The target is CyaY, an iron-sulfur cluster assembly protein from Actinobacillus pleuropneumoniae serotype 5b. The site is a patch of beta strands with an adjoining loop, and the binder is a nanobody.

Target sequence: MNVAEFHQKVEQVWQQIEEKIDDEALSIDTEIHGAVCTLTFDDESQIIINKQEAMLELWLASKLGGFHFAFRDGEWVTAEGRSFWTHLEEAFARHGEQISF

Starting nanobody: EVQLVESGGGLVQAGGSLRLFCAASGFSIQYYTMAWLRQAPGKRREWVAYIDLFGDIEYADSVRDRFTISRDNAKNTVSLQMNSLKPEDTAIYFCAAAFGPPKDPDDLLSKIDHWGQGTQVTVSS

Backbone model:
């Protein structure tokens, strides 16, 4: 995967997150500034999603911890093979919102 | 281009105080857990204190109530105030950054993404 493809794939991630939050009518403030997407919940807690261009990785931080994802075989996965979307759903739940992507 | 640079180390008498500083460049610390770790002669590197991106702070039992970690996201700096220093505090002290909070303190070392070069602290008896 080259850098242009990386940014295209991450843009798809941003779009899916925003669409799902809208579809579920969740009260979550979504801000995208440069390489960082910040999701702010009603209790002011946050999920942070960061593009790491040099490594072609998507990084996720929440109250559950920090995780790194590479794009492999059409999916964003950790080195252990866990899906970004599974991790994000668990993070949402820890921050008080049930969601399924 | 990512750097963490420690300063403020030196020689101090037992019972004394030092303040360590860490300046970050090439990334914003606001999205990171910032930590201090140390390595004494002949020992493995161990965590000392950390402050996560949400502001939650943890200290190793050996330094609790003597050391204070703080962060300044606007200046992109972290400090460690060390009071009531003991000879067993003698070590090289490292500033470190990890993306996201550690699940538990023992997991911190394996999660560090950026390391400083270290600064020597020597506490004489």
């Amino acid at each position: 995967m080259n850098v242009a493809e990386f940014h295209q794939k991450v843009e798809q991630v941003w779009q899916q997150i925003e669409e799902k939050i809208d579809d579920e009518a969740l009260s979550i403030d979504t801000e995208i500034h440069g390489a960082v997407c910040t999701l702010t919940f009603d209790d002011e807690s946050q999920i942070i999603i960061n593009k790491q261009e040099a490594m072609l990785e998507l990084w996720l931080a929440s109250k559950l911890g920090g995780f790194h994802f590479a794009f492999r075989d059409g999916e964003w996965v950790t080195a252990e093979g866990r899906s970004f979307w599974t991790h994000l759903e668990e993070a949402f739940a820890r921050h008080g919102e049930q969601i399924s992507f | 281009e990512v750097q963490l640079v420690e300063s403020g180390g030196g020689l101090v008498q037992a019972g004394g105080s030092l303040r360590l500083f860490c300046a970050a460049s090439g990334f914003s610390i606001q999205y990171y857990t910032m930590a201090w770790l140390r390595q004494a002669p002949g020992k493995r590197r161990e965590w000392v204190a950390y402050i996560d991106l949400f502001g939650d702070i943890e200290y190793a039992d050996s330094v609790r109530d003597r050391f204070t970690i703080s962060r300044d996201n606007a200046k992109n700096t972290v400090s460690l105030q060390m009071n009531s220093l003991k000879p067993e505090d003698t070590a090289i002290y490292f500033c470190a950054a990890a993306f996201g909070p550690p699940k538990d303190p023992d997991d911190l070392l394996s999660k560090i993404d950026h390391w400083g070069q270290g600064t020597q602290v020597t506490v004489s008896s």

All structures and binding effects described here are computed, and none is measured. Numbering runs sequentially along each chain and follows no antibody scheme.

The target's strands display V36, I48, N50, W59 and H68, and its loop runs from S62 to G65. At the start, the binder's CDR1 places Y31 against target V36 and I48, and Y32 against target W59. F54 in CDR2 meets the target loop, while CDR3 contributes F99, P101 and D113.

What does D to F at position 113, in the binder's CDR3, do? It is predicted to weaken binding greatly. The aspartate rests against target W59, whereas the phenylalanine variant cannot be placed reliably on the target. A bulky, nonpolar ring may suit this spot poorly despite the nearby tryptophan. The starting design stays.

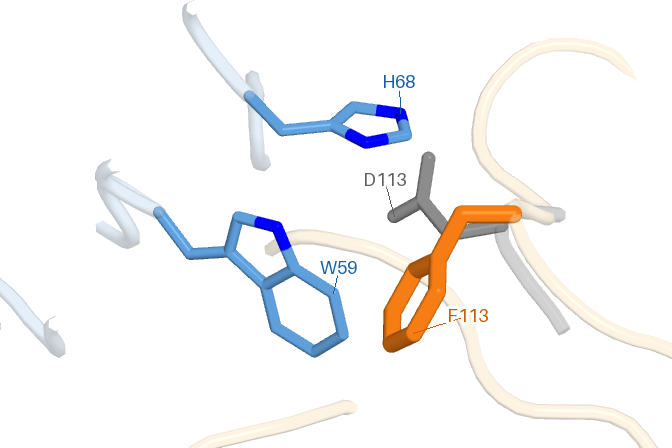
D to F at position 113, with the old binder laid onto the new pose, shows the old side chain in gray, the new in orange, and target W59 and H68 in blue. Dashes in these pictures mark polar contacts in a single prediction; the text counts only contacts that most of the models share.

How does F to W at position 54, in CDR2, fare? This swap is predicted to strengthen binding and gives the best design so far. Both rings lie against target S62 and K63, but the broader indole may cover them more fully. Binder K111 also gains a hydrogen bond to the backbone of target G66, which could contribute.

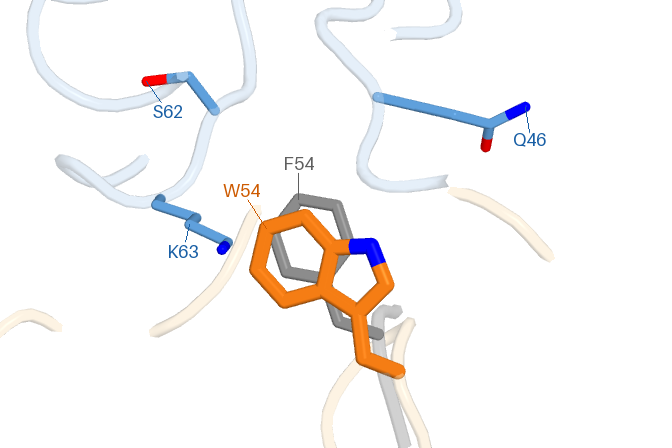
F to W at position 54 is shown with target Q46, S62 and K63.

With W54 in place, what follows from P to N at position 101, in CDR3? Predicted binding weakens sharply, and the swap is dropped. The proline sits against target S62, K63 and G65; with asparagine, no dependable binding arrangement emerges. Proline's rigid ring may hold CDR3 in a shape that matches the target loop.

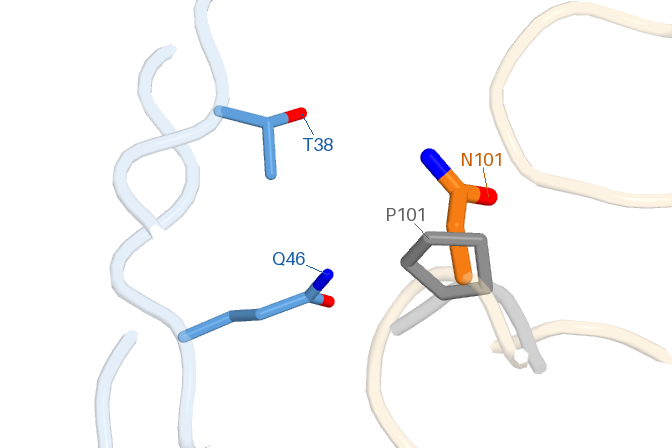
P to N at position 101 appears with target T38 and Q46, the old binder overlaid on the new pose.

What about L to M at position 53, in CDR2? Predicted binding is essentially unchanged, so leucine stays. Leucine only grazes target I48, and methionine brushes both I48 and A61, while binder Y32 loses its contact with target W59. Exchanging similar hydrophobic side chains at this margin seems to matter little.

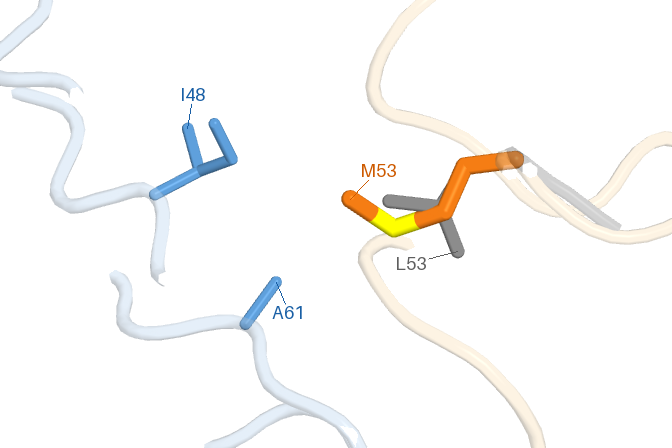
L to M at position 53 is drawn with target I48 and A61.

What happens when a variant combines Q to S at position 30 and Y to F at position 31, both in CDR1, with W to F at position 54 and D to E at position 113? The set is predicted to weaken binding and is not kept. The nanobody shifts: its F31 leaves target V36 and spreads over I48, N50 and W59 through A61, while its F54 leaves target K63 and reaches Q46, I48 and A61. Binder S30 skims target N50, but E113 has no lasting contact, and binder F99 trades target N50 and L60 for G66 and F67. No single swap can be blamed.

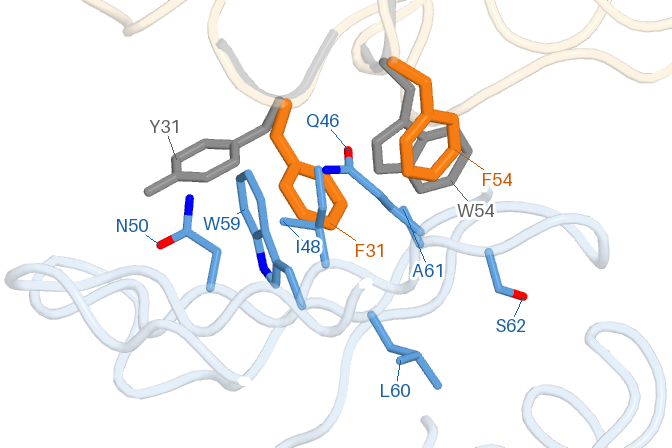
Y to F at position 31 and W to F at position 54 appear with target residues including I48, W59 and A61, the old binder overlaid on the new pose.

How does the binder respond to F to R at position 99, in CDR3? Much weaker binding is predicted, so phenylalanine remains. Its ring lies across target N50, W59, L60 and A61, and the arginine variant has no trustworthy placement. This largely nonpolar patch probably accommodates a charged group poorly.

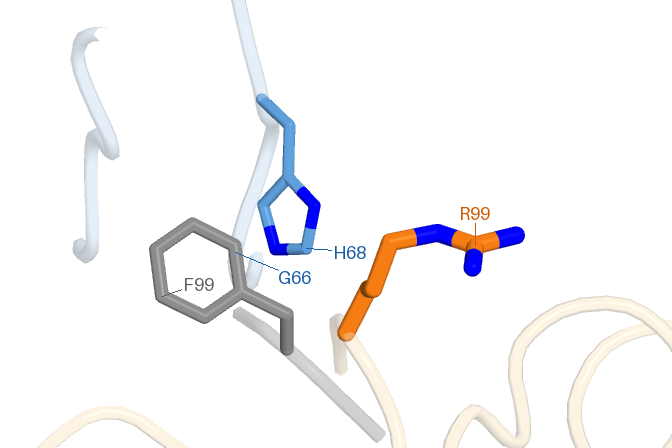
F to R at position 99 is shown with target G66 and H68, the old binder superimposed on the new pose.

What does Y to F at position 31 do alone? It leaves predicted binding about level and is not adopted. Either ring contacts target V36 and I48, suggesting that these hydrophobic partners have little use for the hydroxyl. Elsewhere, binder Y32 gains a hydrogen bond to target Q52, while binder K111 loses its bond to G66.

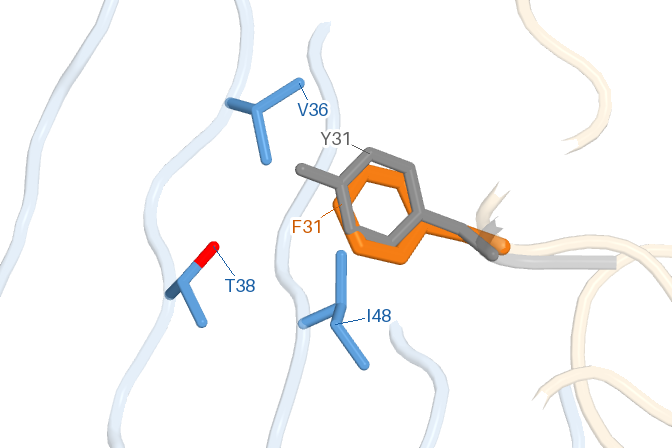
Y to F at position 31 is drawn with target V36, T38 and I48.

And P to H at position 101? The swap is predicted to weaken binding severely and is discarded. As with asparagine, proline's fit against the target loop gives way to an uncertain pose. Both results suggest that its compact shape or backbone restraint matters.

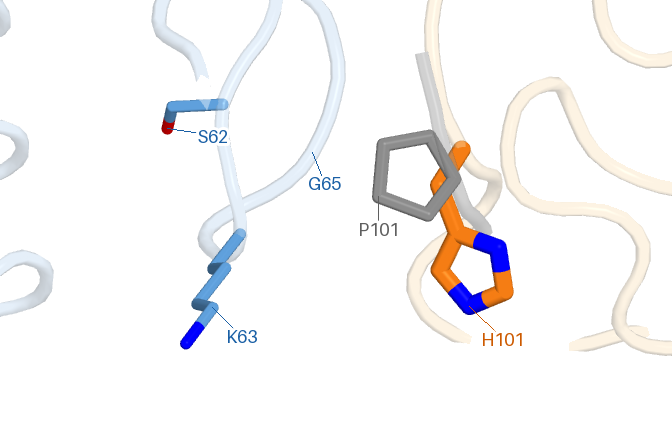
P to H at position 101 appears with target S62, K63 and G65.

What comes of D to E at position 113 by itself? Predicted binding is far weaker, and aspartate stays. Glutamate retains the contact with target W59 and the hydrogen bond to H68, and also leans against H68. However, binder P101 loses target S62, and binder K111 loses its bond to G66. The longer side chain may disturb CDR3 in this design, though the contacts hardly explain so large a drop.

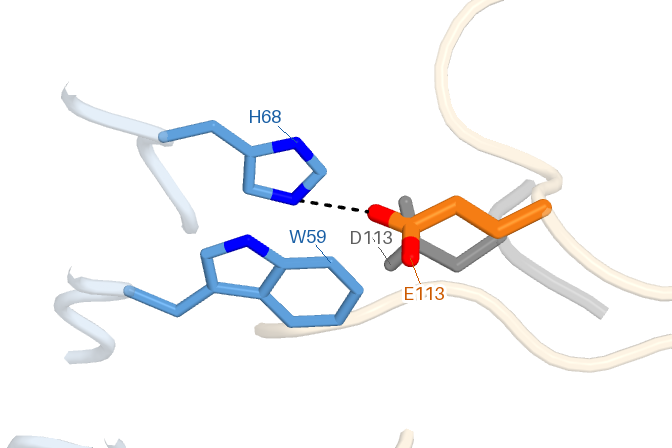
D to E at position 113 is shown with target W59 and H68.

How does a variant fare with Y to I at position 31, W to E at position 54, P to T at position 101 and K to L at position 111? Together they are predicted to weaken binding greatly, and none is kept. The old residues engage target V36, I48, the loop and the G66 backbone; the variant finds no reliable pose. Losing the proline is a plausible cause, but is not isolated here.

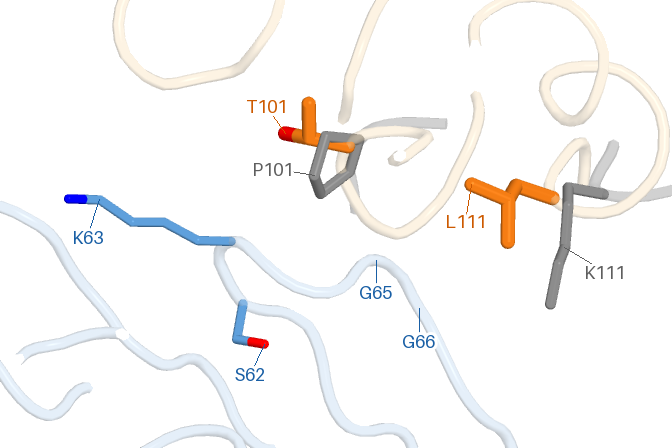
P to T at position 101 and K to L at position 111 appear with target S62, K63, G65 and G66.

What of Y to W at position 31, W to Q at position 54, F to V at position 99 and K to Q at position 111? Modelled binding weakens steeply, so this set is dropped too. The old contacts on strands and loop give way to an unresolved placement. Removing the rings of binder W54 and F99 may cost too much packing, although the swaps cannot be judged separately.

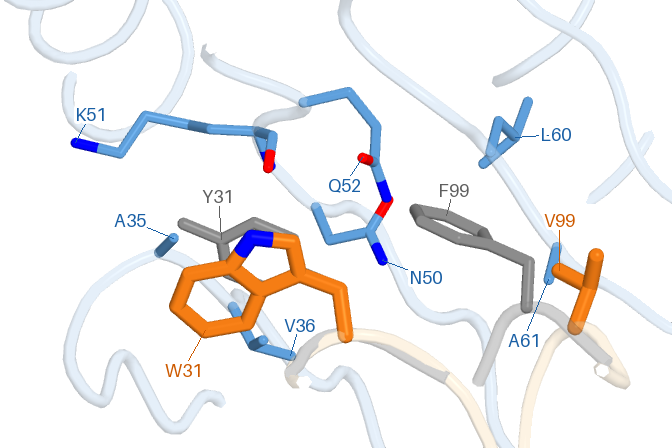
Y to W at position 31 and F to V at position 99 appear with target residues including V36, N50 and L60, the old binder overlaid on the new pose.

What is the effect of K to R at position 103, in CDR3? Predicted binding holds roughly steady, and the swap is passed over. Lysine has no consistent partner, whereas arginine lies against target L64 and F67 and hydrogen-bonds to the L64 backbone. The cost of drawing a charged group out of water may offset these additions.

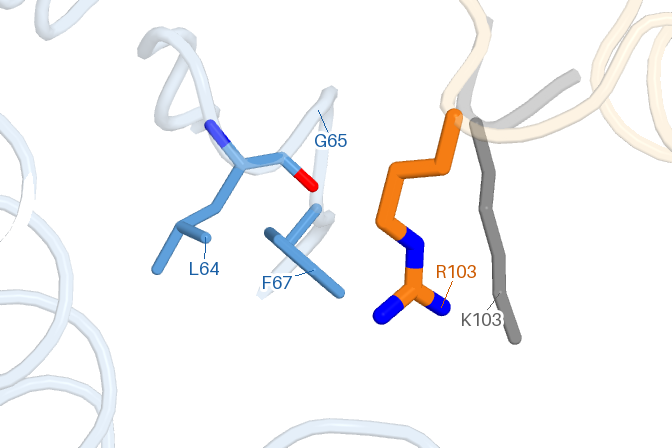
K to R at position 103 is drawn with target L64, G65 and F67.

And K to L at position 103? It is predicted to strengthen binding slightly, making this the best design so far. Unlike lysine, leucine settles against target L64 and G65, plausibly offering hydrophobic contact with no charge to bury. Binder Y32 also gains a hydrogen bond to target Q52, while binder W54 loses touch with S62.

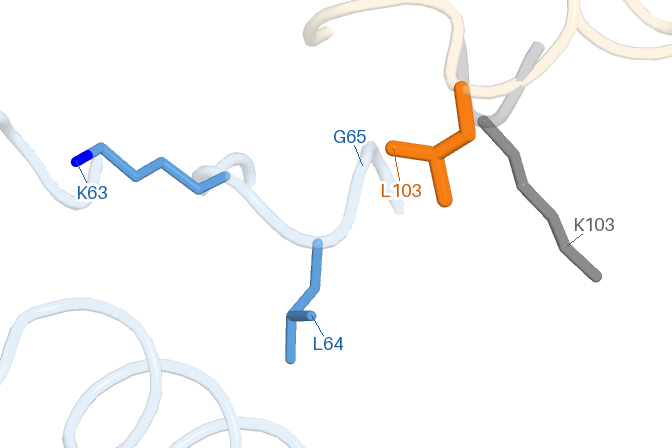
K to L at position 103 appears with target K63, L64 and G65.

With binder L103 present, what does D to E at position 113 do? Weaker binding is predicted, so aspartate is retained. Both acids contact target W59 and hydrogen-bond to H68, and the differences lie elsewhere. Binder Y32, P101 and L103 lose target W59, S62 and G65 respectively, while binder L53 and F99 gain I48 and binder W54 regains S62. The losses may outweigh the gains.

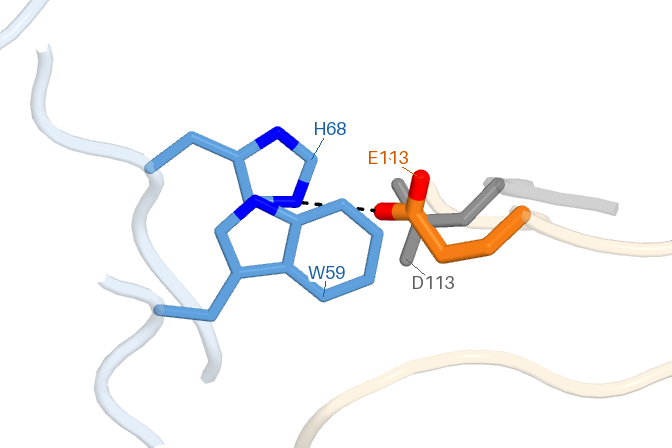
D to E at position 113 is drawn beside target W59 and H68.

What results from Q to E at position 30, Y to F at position 31, P to V at position 102 and D to E at position 113 together? The combination is predicted to strengthen binding and is carried forward. Binder positions 30 and 102 make no lasting target contact before or after. Binder F31 keeps target V36 and I48, and E113 adds packing against H68 while preserving the hydrogen bond and the W59 contact. Binder Y32 loses its bond to target Q52, and L103 slips off target G65. These contacts do not readily explain the gain. Since glutamate at 113 is unfavorable alone, its effect may depend on the accompanying swaps.

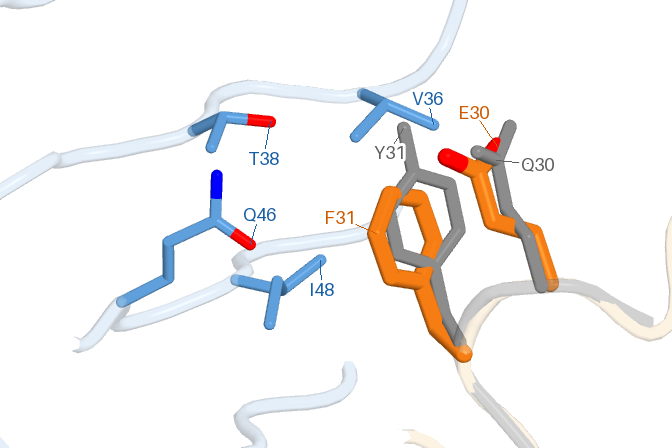
Y to F at position 31 and Q to E at position 30 appear with target V36, T38, Q46 and I48.

This variant is the best overall, with a confidently modelled interface and far stronger predicted binding than the start. Its new residues are E30, F31, W54, V102, L103 and E113.

Final nanobody: EVQLVESGGGLVQAGGSLRLFCAASGFSIEFYTMAWLRQAPGKRREWVAYIDLWGDIEYADSVRDRFTISRDNAKNTVSLQMNSLKPEDTAIYFCAAAFGPVLDPDDLLSKIEHWGQGTQVTVSS

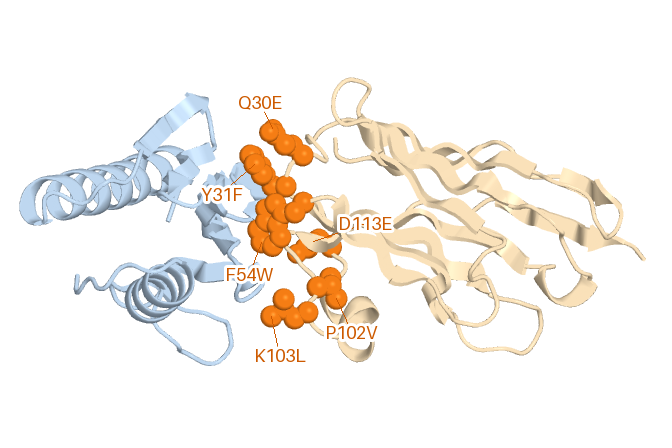
The whole final complex shows the target in pale blue and the binder in pale orange, with side chains that differ from the start as orange spheres.

The predictions favor a binder that lays aromatic rings on the target's strands: Y or F at position 31 against V36 and I48, Y at 32 against W59, and F at 99 across N50 and W59 through A61. Along the target loop, they favor tryptophan at 54 beside K63, proline at 101 beside S62 and G65, and, more mildly, leucine at 103 beside L64. Binder K111 supplies a hydrogen bond to the target's G66 backbone, and an acidic residue at 113 supplies one to target H68.

They argue against arginine at binder position 99, asparagine or histidine at 101, phenylalanine at 113, and replacing several interface residues with dissimilar ones at once. Glutamate at 113 is favored only as part of the final combination, and extra contacts alone do not ensure stronger predicted binding.